The target is a bacteriohemerythrin from Eubacteriales: METGNELIDSEHRMLFDAINQLLDACATGSGRTQITQTAQFLADYVDQHFSDEEKLQRENEYPHYKSHHTFHIKYKEMIRNLSNEFKHSEVTVQKVGELNRLVSILISHIKSEDKRLANYLKGQDV

The starting binder is a nanobody (VHH): QVQLVESGGGLVQAGGSLRLSCAASGSSLGIVSAGWYRQAPGKQRELVAAITSDGTTGYADSVKGRFTLSRDNAKNTVYLQMNSLKPEDTAVYYCNVLLGGAYWGQGTQVTVSS

The site lies on the target's helices. One stretch runs from E6 to Q21 and another from Q34 to D52, and together they present the nonpolar side chains of L7, M14, A18, F41 and Y45 among charged and polar neighbours. The nanobody's CDR2 initially meets the first stretch, CDR3 reaches both, and several framework residues join in. Numbering is sequential along each chain and follows no antibody scheme.

All structures and binding effects described here are computed, and none has been measured. Each trial applies its substitutions to the reference, meaning the best design so far, beginning with the starting nanobody.

## Trial 1: G58L and Y103N

With G58L and Y103N introduced, predicted affinity falls sharply. In the reference, the binder's G58 in CDR2 only grazes target E6 and S10, while its Y103 in CDR3 hydrogen-bonds to target Q37. Leucine adds bulk, and asparagine may be too short to keep the bond. The variant cannot be placed reliably, so neither explanation can be checked.

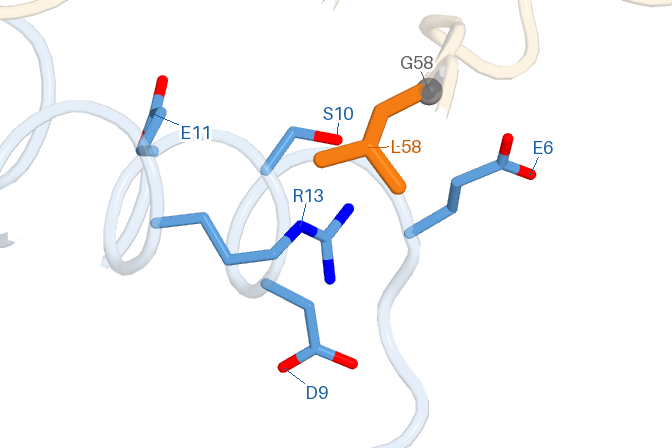
G58L is overlaid on the earlier pose near target E6 and S10, with the old side chain gray, the new one orange and target residues blue. Each close-up shows one of several predicted models, with close polar atoms joined by dashes; only those that persist from model to model count as bonds in the text.

## Trial 2: T52W and Y103S

Engineered into the reference, T52W and Y103S loosen predicted binding. The binder's T52 in CDR2 rests against target R13 and M14, where an indole ring may not fit. Serine at 103 probably cannot reach target Q37. No dependable pose emerges to separate the two effects.

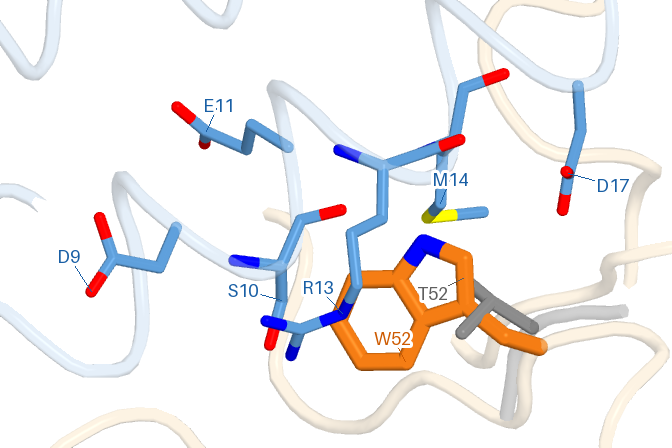
T52W is overlaid on the earlier pose beside target R13, M14 and D17.

## Trial 3: A50Y and T56E

Predicted affinity for A50Y with T56E is severely compromised. In CDR2, the binder's A50 touches target M14 and its T56 lies against target R13. Glutamate could in principle pair with that arginine, while tyrosine demands far more room than alanine. Crowding is plausible, but the binding geometry is unresolved.

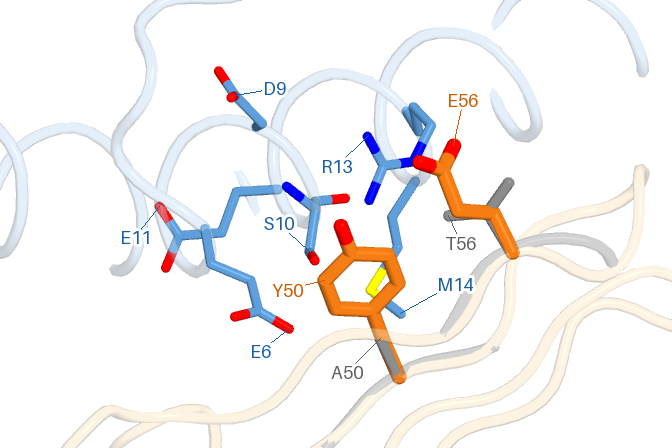
A50Y and T56E are overlaid on the earlier pose near target S10, R13 and M14.

## Trial 4: A50L and G58T

Computed against the reference, A50L with G58T is positive for binding. The binder's L50 keeps the contact with target M14 and extends to S10, and T58 settles against target E6 and S10, which glycine scarcely reached. Both plausibly fill spare room.

Elsewhere, binder S33 gains a contact with target M14 and a hydrogen bond to D17, and binder R45 forms a salt bridge with target D44. Binder L47 loses target M14, and binder Y59 loses its backbone bond to target E6. This variant becomes the reference.

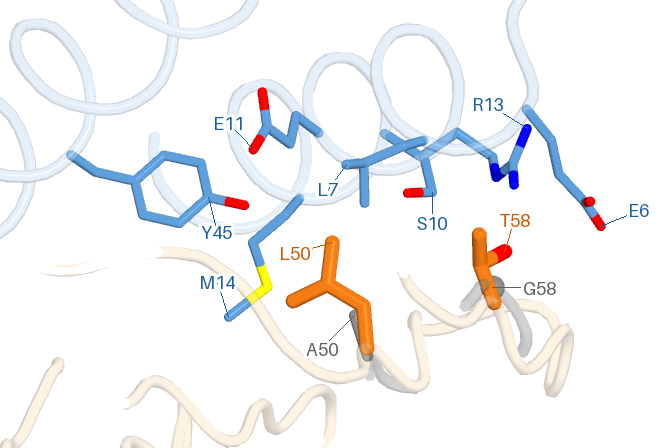
A50L and G58T are shown with target E6, L7, S10 and M14.

## Trial 5: T56D and T58G

The predicted consequence of T56D and T58G is much weaker binding. Glycine removes the binder side chain that has just engaged target E6 and S10, and aspartate replaces the threonine against target R13. The pose is uncertain, and any attraction between acid and arginine appears insufficient to rescue the pair.

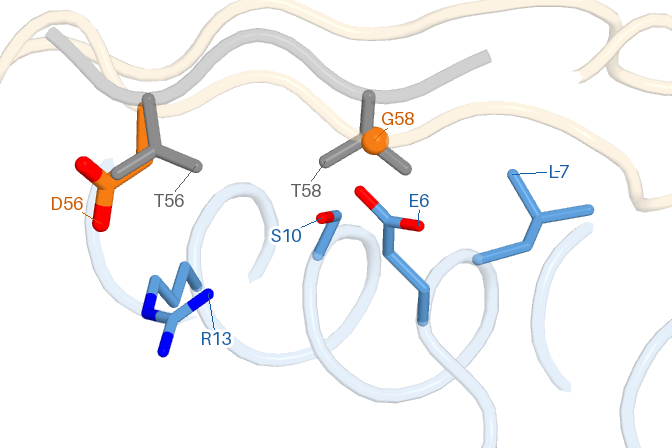
T58G and T56D are shown with target E6, L7, S10 and R13.

## Trial 6: T56E and L98S

With T56E and L98S in place, modelled affinity drops steeply. The binder's L98 in CDR3 spans target M14, D17, A18 and F41, a largely nonpolar patch that serine is too small and polar to cover. No reliable complex is obtained. An acid replacing binder T56 beside target R13 again accompanies a loss, though it has not been tested alone.

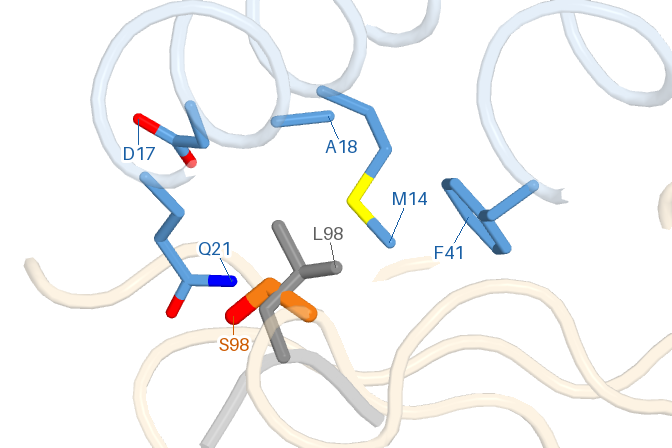
L98S is overlaid on the earlier pose among target M14, D17, A18, Q21 and F41.

## Trial 7: L50Y and S53T

L50Y and S53T greatly loosen predicted binding, leaving the pose undetermined. The binder's L50 fits against target S10 and M14, and its S53 in CDR2 hydrogen-bonds to target D17 through both backbone and side chain. Threonine retains a hydroxyl but adds a branch. Tyrosine at 50 also featured in trial 3, which suggests that it is too large here.

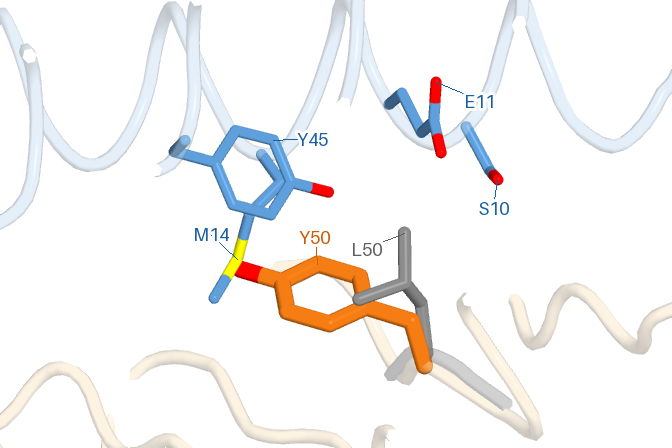
L50Y is overlaid on the earlier pose near target S10, E11, M14 and Y45.

## Trial 8: S33K and D54N

Computed affinity for S33K with D54N is heavily compromised. The binder's S33 in CDR1 touches target M14 and hydrogen-bonds to D17, whereas its D54 in CDR2 only brushes target R13. Lysine complements aspartate in charge but may be too long for so close an approach. Without a trustworthy pose, this remains an inference.

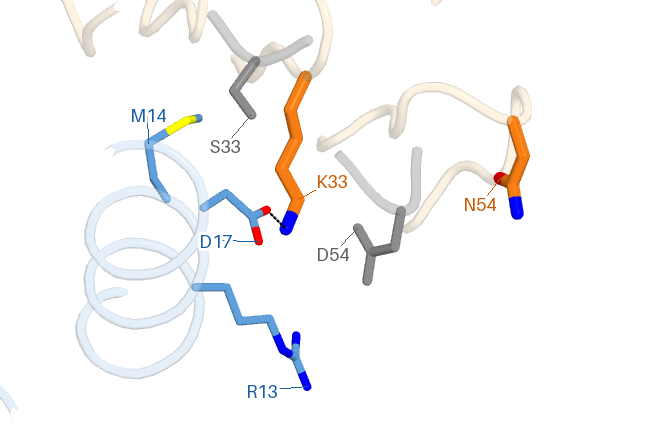
S33K and D54N are shown with target R13, M14 and D17.

## Trial 9: T58Y and N96L

Against the reference, T58Y with N96L comes out favorable for predicted binding. The binder's Y58 adds target L7 to the E6 and S10 contacts of threonine. In CDR3, binder N96 touches only target F41, whereas L96 reaches M14, F41 and Y45, a hydrophobic cluster that should suit leucine better than an amide.

Binder W104 also comes to rest on target Y45, although the salt bridge from binder R45 to target D44 lapses. Both substitutions enter the reference, and their shares of the gain are unknown.

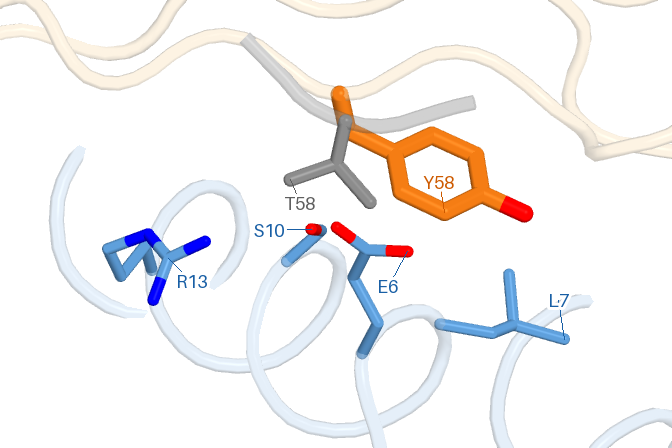
T58Y is shown with target E6, L7, S10 and R13.

## Trial 10: T52S and G100N

T52S and G100N result in weaker modelled binding. Lacking threonine's methyl group, binder S52 keeps target R13 but loses M14. In CDR3, the backbone of binder G100 bonds to target Q21 and Q34, while N100 bonds only to Q34.

The loop appears to readjust: binder L99 gains a backbone bond to target Q21, G101 loses its own, and L98 gives up target M14 and F41. Glycine may permit a shape that asparagine disturbs.

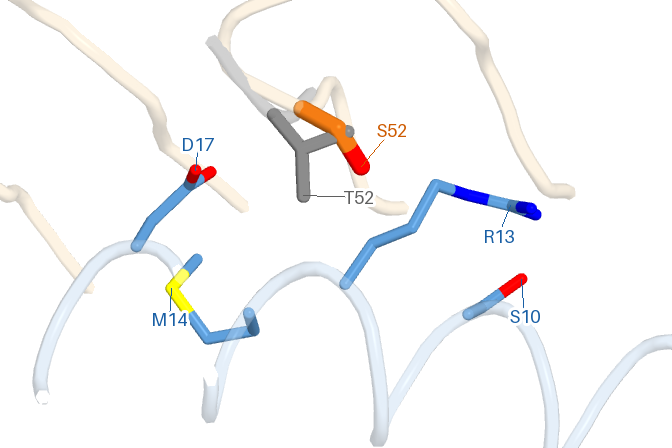
T52S is shown with target S10, R13, M14 and D17.

## Trial 11: S53R and D54Q

With S53R and D54Q introduced, predicted affinity declines. Binder R53 keeps the backbone bond to target D17 but loses serine's side-chain bond, and no salt bridge replaces it. Binder Q54 has no lasting contact. Binder T52 also parts from target M14, and T56 from target R13, suggesting that CDR2 sits less snugly.

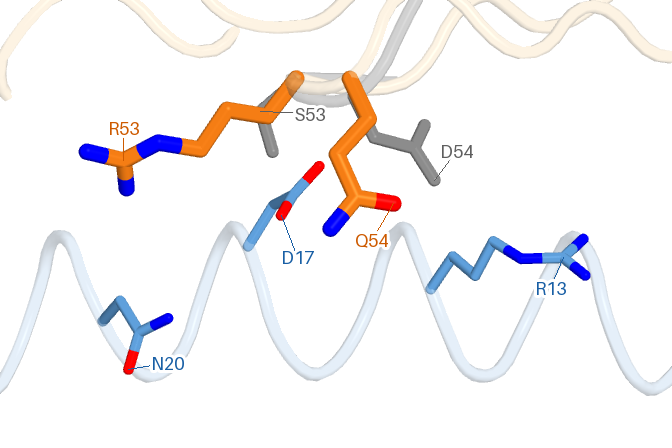
S53R and D54Q are shown with target R13, D17 and N20.

## Trial 12: L50K and T52W

Built into the reference, L50K and T52W drastically loosen computed binding. The binder's L50 and T52 both touch target M14, so the pair probably brings a charge and a bulky ring against one nonpolar side chain. As with T52W in trial 2, the variant finds no convincing placement.

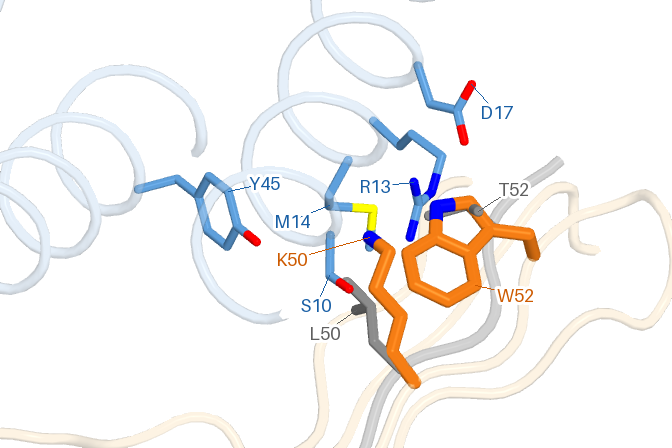
T52W and L50K are overlaid on the earlier pose near target S10, R13, M14 and D17.

## Trial 13: S28T and L98M

Predicted affinity for S28T with L98M is improved. Binder position 28 in CDR1 makes no persistent target contact before or after. Binder M98 touches the same target residues as leucine: M14, D17, A18, Q21 and F41. Its flexible, unbranched chain may fit them better, though these unchanged contacts do not explain the gain.

Further away, binder R45 regains its salt bridge with target D44, and binder W104 hydrogen-bonds to the same aspartate. The reference takes on both substitutions.

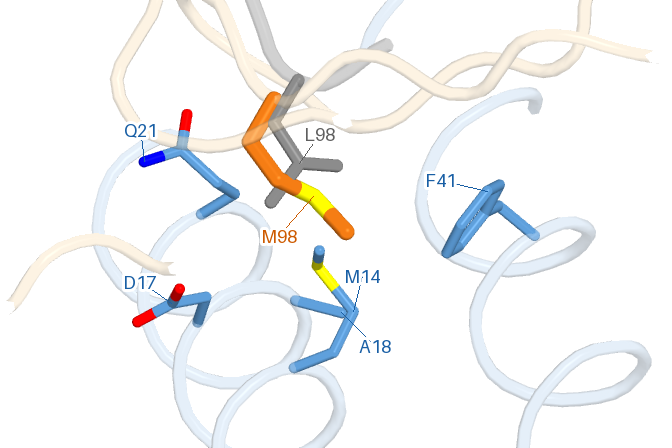
L98M is shown among target M14, D17, A18, Q21 and F41.

## Trial 14: A102P and Y103S

Computed against the reference, A102P with Y103S is strongly negative for binding. The binder's A102 in CDR3 touches target F41 and makes a backbone hydrogen bond to T38. Proline touches both but loses the bond, as expected of a residue without a backbone NH. Binder S103 gives up tyrosine's packing against target Q37.

In the framework, binder Y37 loses its bond to target E11, binder R45 loses target D44, and binder Q44 switches from target D52 to S51. Binder D61 also approaches the like-charged target E6.

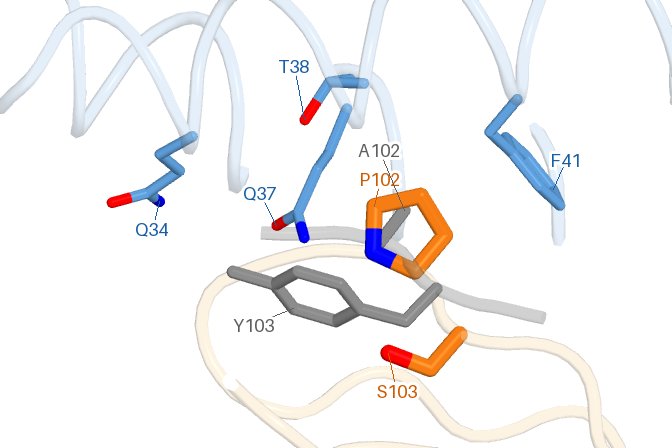
A102P and Y103S are shown with target Q34, Q37, T38 and F41.

## Trial 15: V32P and Y58R

The modelled consequence of V32P and Y58R is a large loss of binding. Binder position 32 in CDR1 stays marginal to target Q21. The pose shifts, and binder R58 leaves target E6 and S10 to form salt bridges with E11 and D52, a hydrogen bond to Y45, and contacts with L7 and Q48.

Binder Y37 loses target E11 and Y45 and meets F41 instead. The new charge pairs apparently fail to repay the disruption of the original fit.

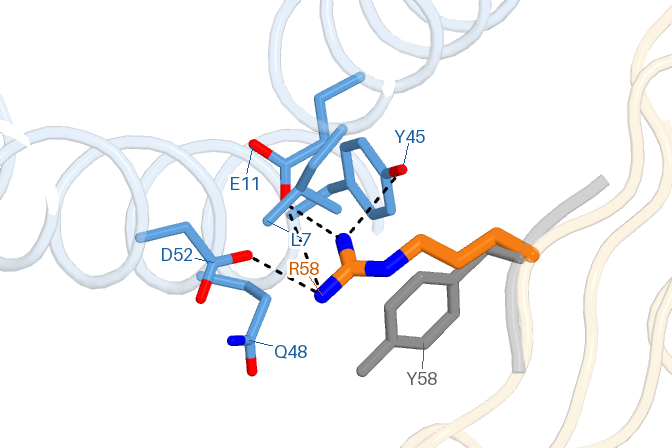
Y58R is shown with the old binder overlaid on the new pose, beside target L7, E11, Y45, Q48 and D52.

## Trial 16: M98F and L99H

With M98F and L99H in CDR3, expected affinity falls. Binder F98 contacts the same target patch as methionine, and H99, like leucine, only skims target Q21. Binder S33 adds packing against target D17. The contacts offer no clear cause, although a rigid ring may adapt less well than methionine.

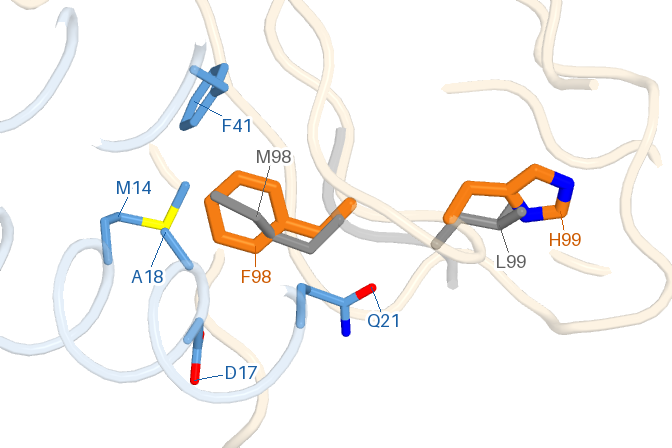
M98F and L99H are shown with target M14, D17, A18, Q21 and F41.

## Trial 17: L50H and S53H

L50H and S53H loosen predicted binding. Binder H50 retains target S10 and M14 and adds hydrogen bonds to the backbone and side chain of S10. Binder H53 keeps the bonds to target D17 and also leans against it.

The added contacts may not cover the cost of stripping water from polar rings. Elsewhere, binder Q44 bonds to target S51, and binder D61 nears target E6, a possible repulsion.

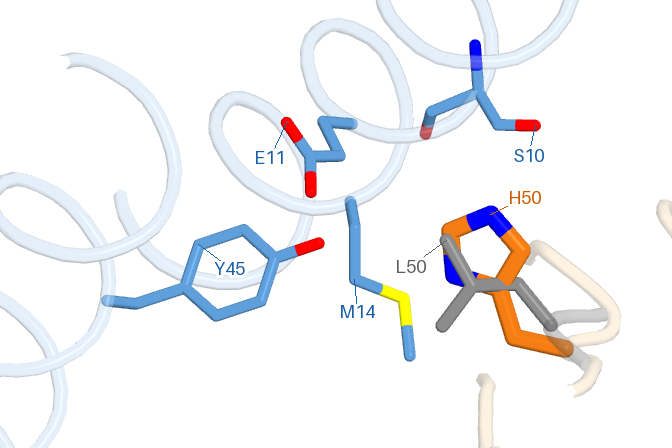
L50H is shown with target S10, E11, M14 and Y45.

## Trial 18: S33N and Y58G

Predicted affinity for S33N with Y58G is badly compromised. Glycine removes the binder's ring from target E6, L7 and S10, while asparagine enlarges the serine that sits against target M14 and D17. Either could be responsible, and the model settles on no firm pose.

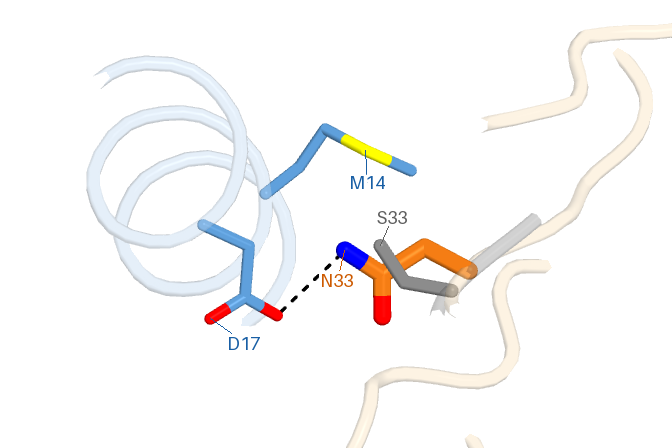
S33N is shown with target M14 and D17.

## What the target favors

The best design is the reference from trial 13, carrying S28T, A50L, G58Y, N96L and L98M. It is predicted to bind far better than the starting nanobody, with a confidently modelled interface.

Its sequence is: QVQLVESGGGLVQAGGSLRLSCAASGSTLGIVSAGWYRQAPGKQRELVALITSDGTTYYADSVKGRFTLSRDNAKNTVYLQMNSLKPEDTAVYYCLVMLGGAYWGQGTQVTVSS

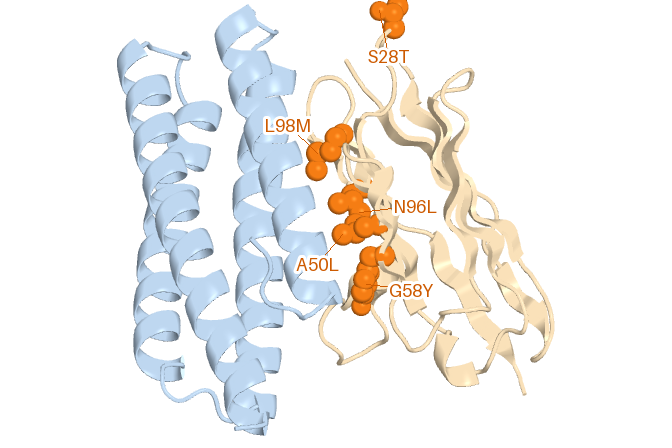
The final complex has the target in pale blue and the binder in pale orange, with side chains that differ from the start as orange spheres.

The predictions favor medium-sized nonpolar side chains around target M14, F41 and Y45: leucine at binder positions 50 and 96, and methionine at 98. Tyrosine at binder 58 covers target E6, L7 and S10. Beside this core they favor small polar residues, with binder S33 and S53 bonding to target D17, and T52 and T56 resting on target R13.

In CDR3, the favored design keeps binder G100, G101 and A102 for backbone bonds to target Q21, Q34 and T38, and Y103 against target Q37. The framework contributes too. Binder Y37 bonds to target E11 and Y45, binder Q44 to target D52, and binder R45 and W104 to target D44, while binder K64 pairs with target E6.

On the binder, the predictions discourage tyrosine, histidine or lysine at 50, tryptophan at 52, acids at 56, larger residues at 33 and 53, proline at 102, and shortening 103. Charges placed near oppositely charged target residues bring no net predicted gain in these trials. Because every substitution is tested with a partner, these preferences are inferred from combinations, and the most consistent one is for a close fit around the target's nonpolar patch with the surrounding hydrogen bonds intact.